# Nanobody variants against a bacterial DUF2442 domain-containing protein

The target is a bacterial DUF2442 domain-containing protein, with this sequence: MRKINAVRANDDWTLEIAFDDGAERRHDVKPLLGCEAFAGLKNIEIFRSIHNGGYFVEWDNEADLSADTLYIEGKVIQH

The starting nanobody, numbered sequentially along its chain, is: EVQLVESGGGVVQPGGSLRLSCAASGFSVGENSYYWYRQAAGIERELIASIGRSGRTFYVDSVKGRFTISRDNSENTMYLQMNSLRAEDTGLYYCAKHLPLLSEEFITVEESYYWGQGTLVTVSS

Predicted structure:
Amino acid sequence: MRKINAVRANDDWTLEIAFDDGAERRHDVKPLLGCEAFAGLKNIEIFRSIHNGGYFVEWDNEADLSADTLYIEGKVIQH
Amino acid sequence: EVQLVESGGGVVQPGGSLRLSCAASGFSVGENSYYWYRQAAGIERELIASIGRSGRTFYVDSVKGRFTISRDNSENTMYLQMNSLRAEDTGLYYCAKHLPLLSEEFITVEESYYWGQGTLVTVSS
């Protein structure tokens, strides 16, 4: 099970995630905003309220994404 | 000021039970998600249970069926009922609540929460 070392929510509804094995991902949350569970994240202030739970990220409206989802579906960050 | 104070830890034999409390001040328990983390010697803090604003609960597999998280909004207190305790449950137990963060920087687990001081649970024969 992958652990999130650090996460950042950007103002364009993307996340940058650093995992404990050194992997890094960028994840675009915009496609999820049409789903009821994530619709509250359309408010940028809610999106920026992200918390690092270790094996997941969670927002103040209780929406969440697992570390495994972020690792598998996120784009590898190019430097 | 936001404060979380854990209590109820102690020494118990394997198979025993303990009930941990987390008294909250500076915010309403019913308006927030709450978390129990534990830390065994030499290991980073790990999530064991959570309860959301709706009352939805989550448990990691190692405690599922043995531990129950709950809250009492009238007393502004969260609880963790621990049954069928095992030696591997020994550790320092923290309750936690989200910090109000501006996510302009990368954040770690430790930076994401207000933490209590922890309450020690020792399961020994």
């Amino acid at each position: 099970m992958r652990k999130i070392n650090a996460v950042r929510a950007n103002d364009d509804w993307t996340l940058e995630i650093a995992f404990d094995d050194g992997a890094e991902r960028r994840h675009d949350v915009k496609p999820l905003l049409g789903c009821e569970a994530f619709a509250g994240l359309k408010n940028i202030e809610i999106f920026r309220s992200i918390h690092n739970g270790g094996y997941f990220v969670e927002w103040d409206n209780e929406a969440d994404l697992s570390a495994d989802t972020l690792y598998i579906e996120g784009k590898v960050i190019q430097h | 000021e936001v404060q979380l104070v854990e209590s109820g830890g102690g020494v118990v034999q394997p198979g025993g039970s303990l009930r941990l409390s987390c008294a909250a001040s500076g915010f309403s328990v019913g308006e927030n998600s709450y978390y129990w983390y534990r830390q065994a010697a030499g290991i980073e803090r790990e999530l064991i249970a959570s309860i959301g604003r709706s009352g939805r609960t989550f448990y990691v597999d190692s405690v599922k069926g043995r531990f129950t998280i709950s809250r009492d909004n009238s007393e502004n207190t969260m609880y963790l009922q621990m049954n069928s305790l095992r030696a591997e449950d020994t550790g320092l137990y923290y309750c936690a609540k989200h910090l109000p963060l501006l996510s302009e920087e990368f954040i770690t687990v430790e930076e994401s929460y207000y933490w209590g001081q922890g309450t020690l649970v020792t399961v020994s024969s």

All complexes described here are computed models, and the binding outcomes drawn from them are predictions rather than measurements.

## CDR3 beside target Arg48

The first design carries S103T in CDR3 and is predicted to bind about as tightly as the starting nanobody. Ser103 rests against target Arg48, whereas threonine, which keeps the hydroxyl and adds a methyl group, makes no consistent contact with the target. The serine's contact therefore seems to contribute little. The starting sequence remains the incumbent, the best design so far and the one on which the next is built.

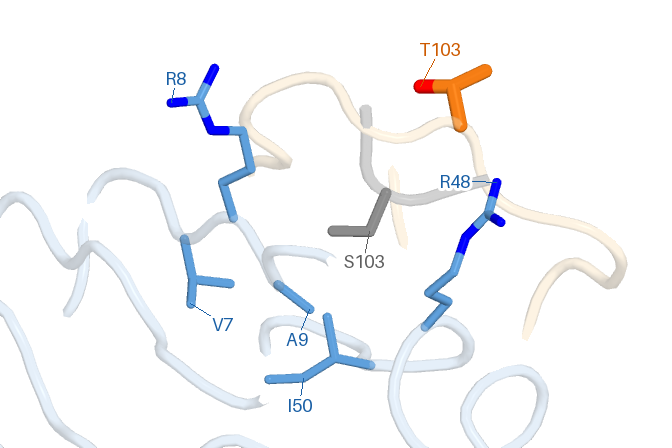
S103T is shown with the old side chain in gray, the new one in orange, and target residues Val7, Arg8, Ala9, Arg48 and Ile50 in blue. These views use one predicted model apiece and draw its polar contacts as dashes; the discussion ignores those that don't recur across predictions.

Combining S103G with T108I is expected to hurt. In the incumbent, Ser103 meets target Arg48, and Thr108 only grazes target Asn5 and Asn52. The variant cannot be placed reliably on the target, so its contacts are unknown. Glycine may loosen the loop, and isoleucine puts a nonpolar group near polar amides, but the effects cannot be separated. Neither substitution is kept.

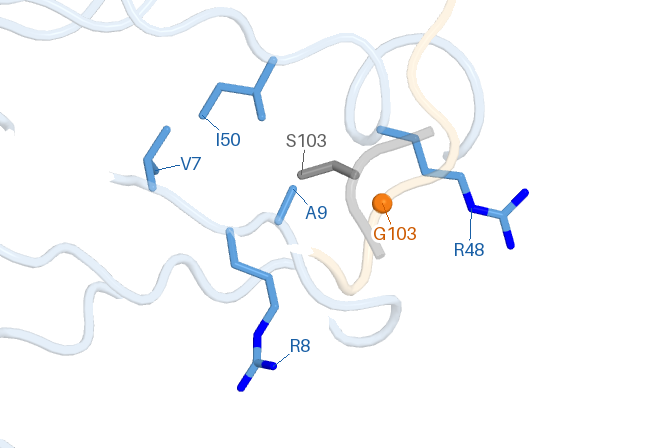
S103G is shown with target Val7, Arg8, Ala9, Arg48 and Ile50.

## CDR1 and CDR2 around target Glu62

With S33W in CDR1, the nanobody is predicted to bind more weakly. Ser33 hydrogen-bonds to target Glu62, while the tryptophan variant has no well-defined binding arrangement. A small hydroxyl suits a nearby carboxylate, and a bulky indole probably cannot reproduce that geometry. Ser33 stays.

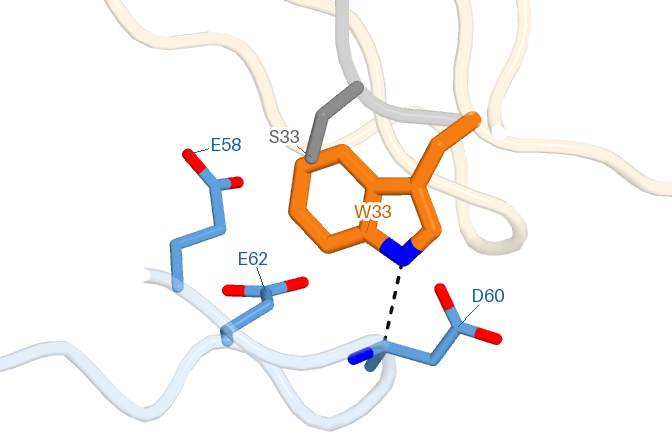
S33W is shown near target Glu58, Asp60 and Glu62.

The CDR2 substitution S54D is expected to hurt and is set aside. Ser54 makes only glancing contact with target Glu62, so there is little direct interaction to lose. The position of the aspartate is uncertain, but repulsion between its carboxylate and that of the target glutamate is a plausible cause.

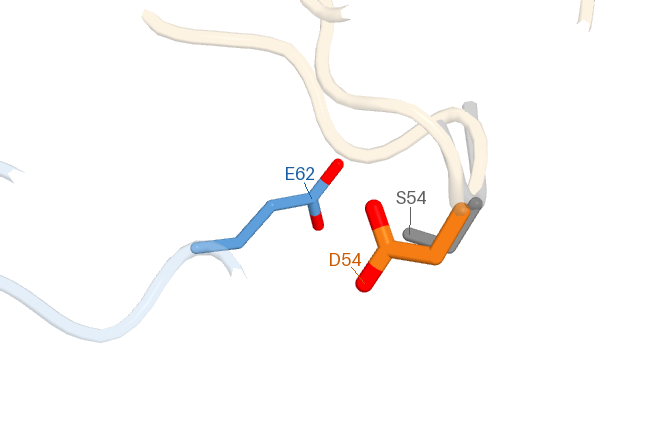
The S54D variant is overlaid on the incumbent's pose beside target Glu62.

A design pairing G52E in CDR2 with S112D in CDR3 is predicted to bind more weakly. Gly52 lies just within reach of target Glu62. Ser112 fits against target His51 and Asn52 and hydrogen-bonds to the backbone of the latter. No dependable complex emerges for the variant. Charge repulsion at position 52 or disruption of the serine's close fit could each be responsible, and the incumbent is unchanged.

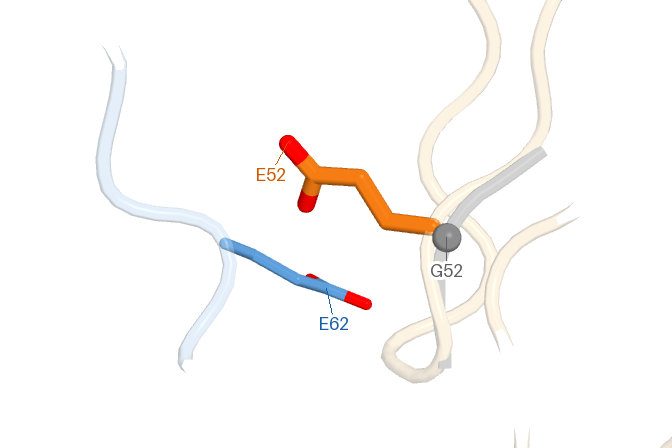
G52E is shown with target Glu62, with the variant superimposed on the incumbent's pose.

R53N, in CDR2, is expected to hurt. Arg53 hydrogen-bonds to the backbone of target Asp60, and its own backbone bonds to target Glu62. The model leaves the new contacts unresolved. Asparagine is shorter and uncharged, so it probably lacks both the reach and the electrostatic attraction that suit arginine to this acidic patch. Arg53 is retained.

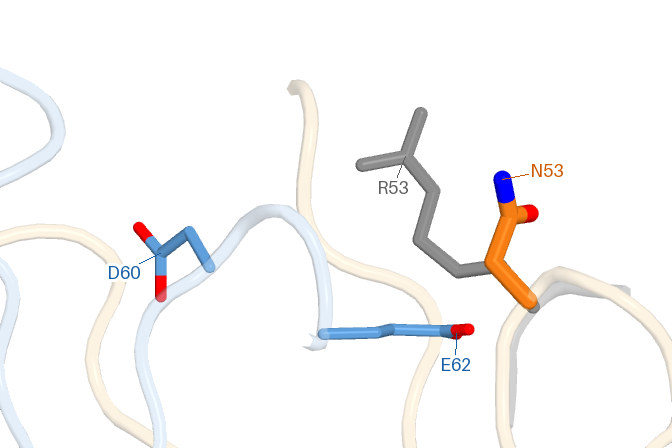
The R53N variant is laid over the incumbent's pose near target Asp60 and Glu62.

## CDR3 along the target's Val7 strand and His51 loop

The CDR3 substitution E104T is expected to help. Glu104 forms a salt bridge with target Arg48, which Thr104 gives up for faint contacts with target Arg8, Ala9 and Asp11. Elsewhere, binder Leu101 now lies against target His51, and binder Tyr113 against target Gly53. The threonine's own contacts do not explain the gain. A smaller, neutral residue may let the rest of the loop settle better, outweighing the salt bridge. This design becomes the incumbent.

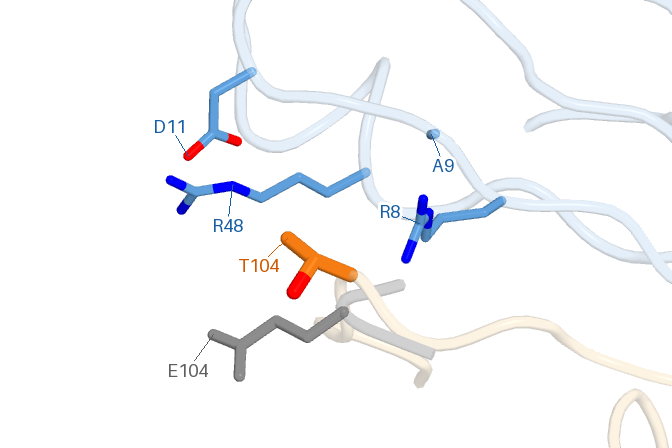
E104T is shown with target Arg8, Ala9, Asp11 and Arg48.

On that background, S112N yields a nanobody predicted to bind much more weakly. Ser112 sits closely against target His51 and Asn52, with a hydrogen bond to the Asn52 backbone, and the variant finds no reliable placement. Asparagine can also form hydrogen bonds, so the large penalty suggests that this site depends on serine's small size and geometry as well as its polarity. The serine stays.

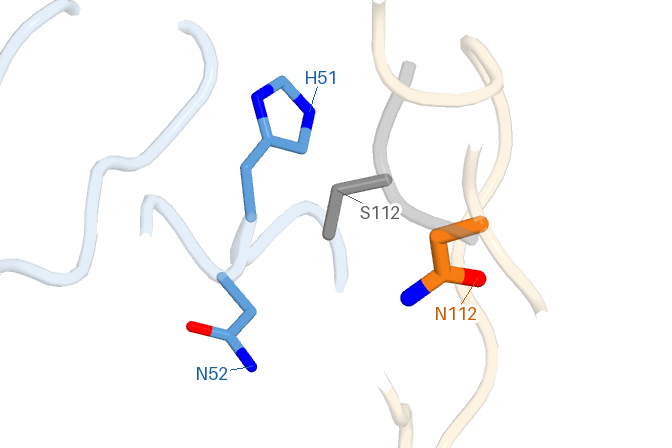
S112N is shown beside target His51 and Asn52.

F106W is expected to hurt and is not adopted. Phe106 covers a strand surface formed by target Ala6, Val7, Arg8 and Glu16. Tryptophan keeps these contacts and extends to target Ile17, but hydrogen bonds are lost between binder Arg53 and the target Asp60 backbone, and between binder His98 and target Glu58. The larger ring may shift the nanobody enough to strain the acidic side of the interface.

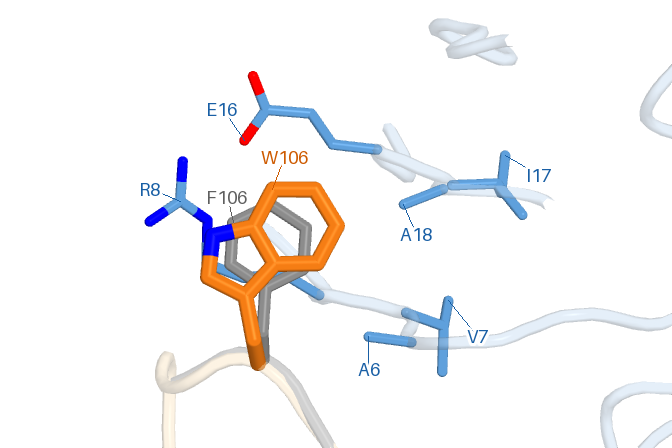
F106W is shown against target Ala6, Val7, Arg8, Glu16, Ile17 and Ala18.

The F106M design is predicted to bind more weakly than the incumbent. Methionine touches the same target residues as phenylalanine, so the contacts alone do not account for the difference. A flat, rigid ring may cover the strand surface more effectively than a flexible chain, and with less loss of conformational freedom. Phe106 is kept.

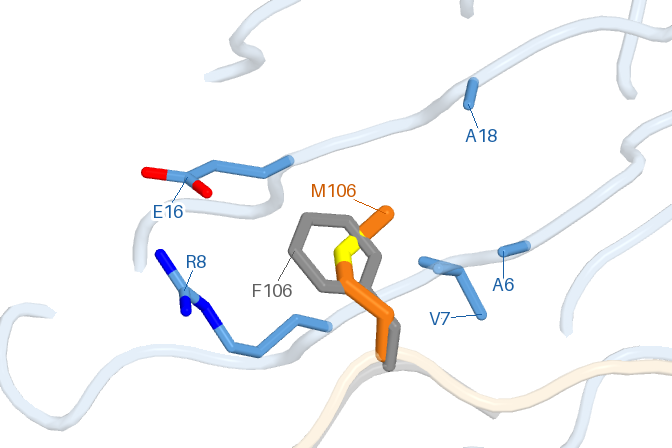
F106M is shown against target Ala6, Val7, Arg8, Glu16 and Ala18.

Introducing F106R and S112H together is expected to hurt severely. The pair replaces both the ring on the target's strands and the small hydroxyl at target Asn52, and the resulting complex is poorly defined. Arginine would bring positive charge near target Arg8, while histidine could crowd the site where asparagine is already disfavored. Their separate shares are unknown, and both are discarded.

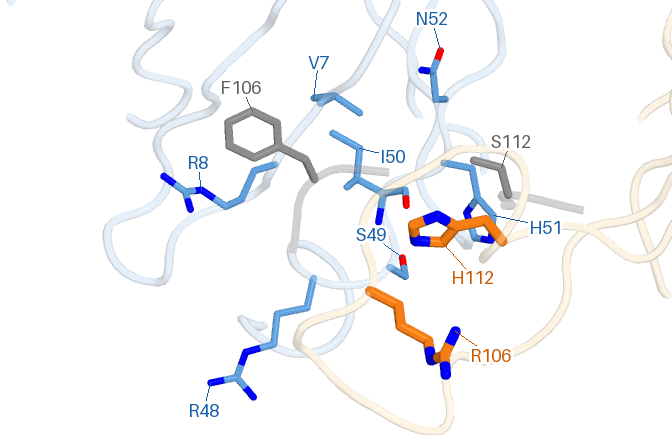
F106R and S112H are overlaid on the incumbent's pose, with target Val7, Arg8 and Arg48 through Asn52.

With S103Q and T108S, binding is predicted to be much weaker, so the incumbent stands. Ser103 now only brushes target Arg48, and Thr108 remains at the margin of target Asn5 and Asn52. Such light contacts do not explain so large a loss, and the variant gives no trustworthy geometry to compare. One or both residues may support the shape of CDR3.

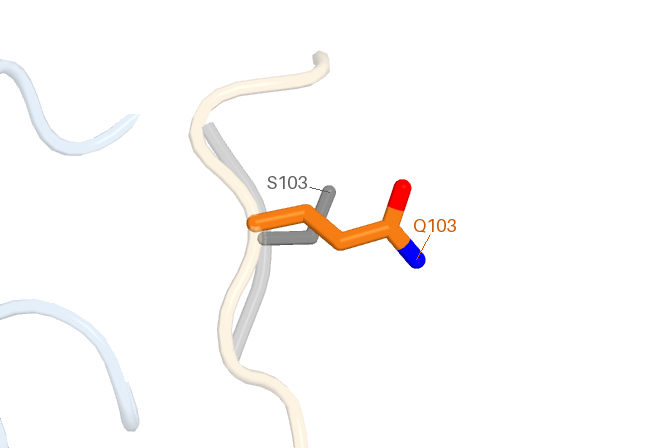
S103Q is shown with no target residue close enough to be drawn.

With L102N, also in CDR3, the nanobody is predicted to bind much more tightly. Leu102 scarcely reaches target Glu45 and Arg48, whereas Asn102 settles against Arg48. Binder Leu101 also gains contact with target Ser49, the backbone of binder Thr104 hydrogen-bonds to target Arg8, and framework Glu46 hydrogen-bonds to target Tyr55. A polar amide probably suits this charged helical surface better than leucine does, and may help seat the neighboring residues. The new incumbent carries L102N and E104T.

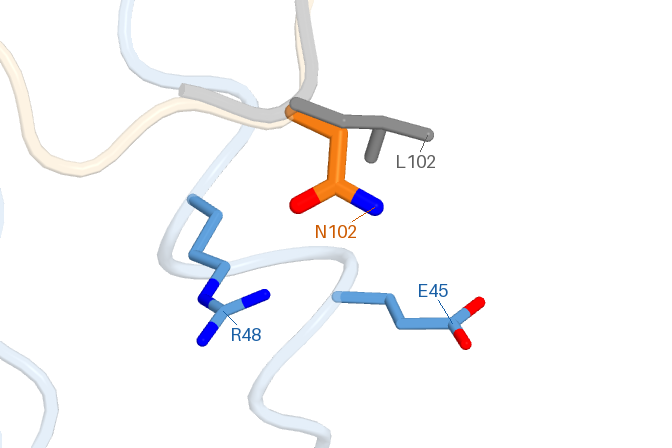
L102N is shown beside target Glu45 and Arg48.

## The target's acidic patch and strand surface

Pairing H98R with F106W, both in CDR3, is expected to leave binding essentially unchanged. His98 contacts target His51 and Glu58 and hydrogen-bonds to the latter. Arg98 keeps that packing, forms salt bridges with target Glu58 and Asp60, and hydrogen-bonds to the Asp60 backbone. Trp106 again reaches target Ile17, while target Glu58 gains packing from binder Tyr35 and a hydrogen bond from binder Tyr113.

Because F106W alone is unfavorable on an earlier background, a benefit from Arg98 may be offsetting a cost from Trp106. That reading is indirect, and the design does not replace the incumbent.

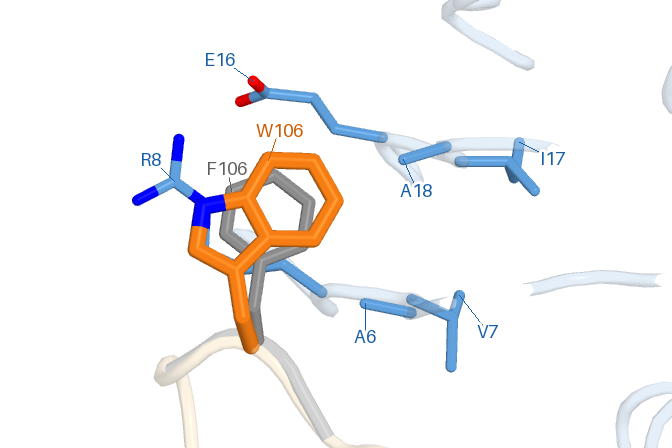
F106W from the paired design is shown with target Ala6 through Arg8 and Glu16 through Ala18.

A design with E105S and F106L is predicted to bind far more weakly and is dropped. The marginal contacts of Glu105 with target Val7 and Arg8 give way to no persistent contact for serine. Leu106 retains target Arg8 but no longer covers Ala6, Val7 or Glu16. Binder Glu44 also loses its salt bridge to target Lys3, and binder Arg53 its hydrogen bond to the target Asp60 backbone. Reduced coverage at position 106 is a likely contributor, although E105S may share responsibility.

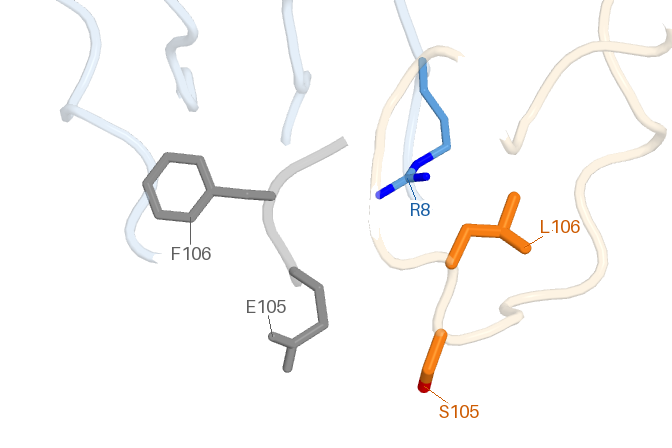
F106L and E105S are shown near target Arg8, with the incumbent laid onto the variant's pose.

V109Y, further along CDR3, is expected to hurt substantially. Val109 rests on target Asn52. Tyrosine keeps that contact and reaches target Lys3, against which binder Glu44 now also packs. However, hydrogen bonds disappear between the binder Arg45 backbone and target Lys3, binder Glu46 and target Tyr55, and the binder Thr104 backbone and target Arg8. The large ring appears to gain contact at the expense of polar interactions elsewhere, and valine is retained.

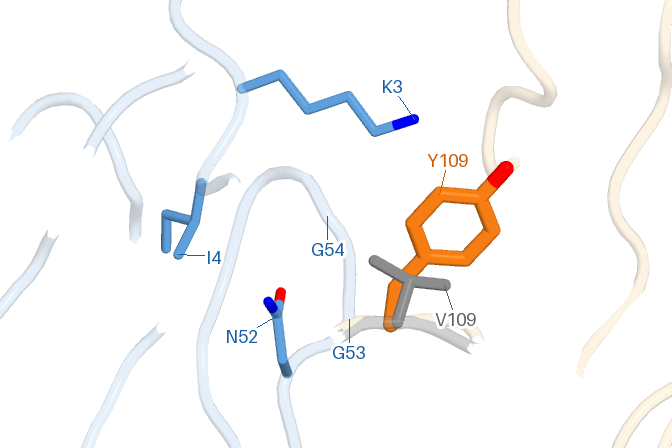
V109Y is shown among target Lys3, Ile4, Asn52, Gly53 and Gly54.

Together, G52K in CDR2 and H98R in CDR3 are expected to help. Where Gly52 hardly meets target Glu62, Lys52 lies along it, hydrogen-bonds to its backbone, and forms salt bridges with target Glu58 and Asp64. Arg98 preserves the histidine's packing against target His51 and Glu58, and adds salt bridges to Glu58 and Asp60 and a hydrogen bond to the Asp60 backbone. The backbone hydrogen bond from binder Thr104 to target Arg8 is lost.

Long, positively charged side chains plausibly complement this cluster of carboxylates, which is consistent with the weaker predicted binding of the R53N design and of the pair containing G52E. Neither substitution is tested alone, so the gain belongs to the pair, and both enter the incumbent.

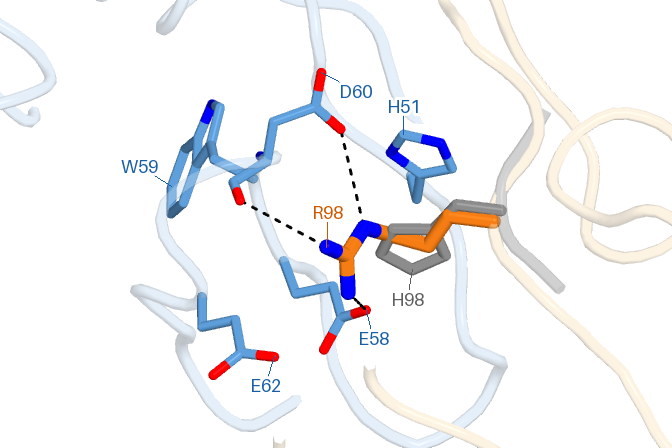
H98R is shown with target His51, Glu58, Trp59, Asp60 and Glu62.

## The helical surface at target Glu45 and Arg48

The N102V design is predicted to bind more weakly. In the current incumbent, Asn102 lies against target Arg48 and also hydrogen-bonds to target Glu45. Valine preserves the packing but has no polar side-chain group to make that bond, and a new hydrogen bond from binder Tyr113 to target Glu58 apparently does not compensate. With both leucine and valine less favorable than asparagine, polarity seems to matter here. Asn102 stays.

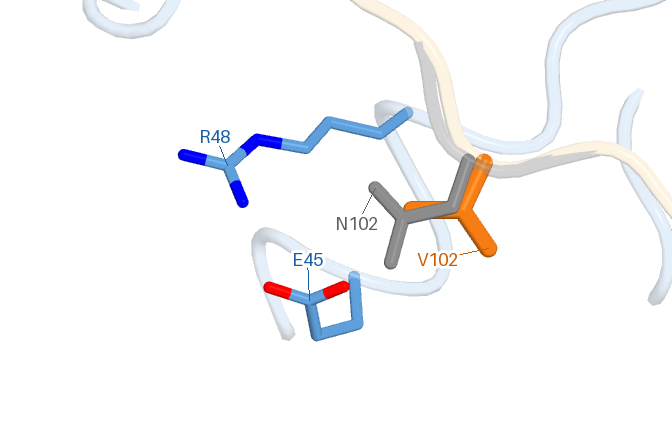
N102V is shown beside target Glu45 and Arg48.

## The whole interface

The best design of the series carries G52K, H98R, L102N and E104T. Its interface is modeled with confidence, and it is predicted to bind much more tightly than the starting nanobody.

Its sequence is: EVQLVESGGGVVQPGGSLRLSCAASGFSVGENSYYWYRQAAGIERELIASIKRSGRTFYVDSVKGRFTISRDNSENTMYLQMNSLRAEDTGLYYCAKRLPLNSTEFITVEESYYWGQGTLVTVSS

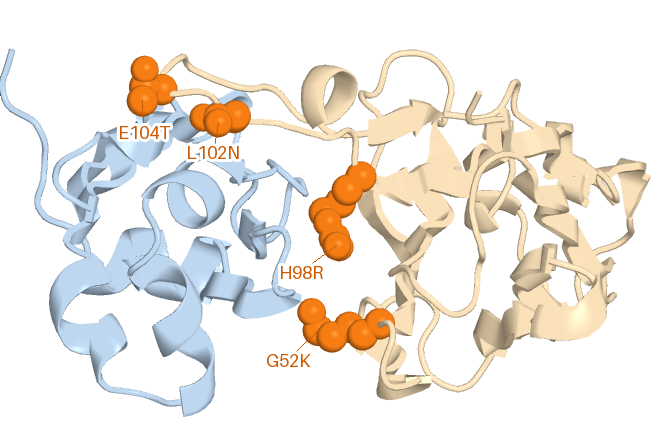
The whole final complex is shown with the target in pale blue, the binder in pale orange, and the side chains that differ from the start as orange spheres.

The predictions favor a binder that meets the target's acidic patch of Glu58, Asp60, Glu62 and Asp64 with long, positively charged side chains. Binder Lys52, Arg53 and Arg98 fill this role, supported by hydrogen bonds from Ser33 and Tyr35. Designs that place acidic residues near this patch, shorten and neutralize Arg53, or put a bulky ring at position 33 are disfavored.

Along CDR3, the predictions favor a close match of size and shape. Phenylalanine at position 106 suits the target's strand surface better than tryptophan or methionine, and the backbone of binder Ile107 pairs with that of target Val7. The target's His51 and Asn52 are best met by compact residues, with valine at binder position 109 and serine at 112. Near target Glu45 and Arg48, the preferred binder residues are neutral and polar, as in Asn102 and Thr104. The framework completes the modeled interface, with Tyr37, Arg45, Leu47 and Val60 contacting target Gly53, Lys3, Phe56 and Tyr55, respectively.

The predictions argue against larger side chains at binder positions 109 and 112, nonpolar ones at 102, and loss of the phenyl ring at 106. They also favor judging a substitution across the whole interface, since an added local contact can come with hydrogen bonds lost elsewhere, and a surrendered salt bridge with better packing along the loop.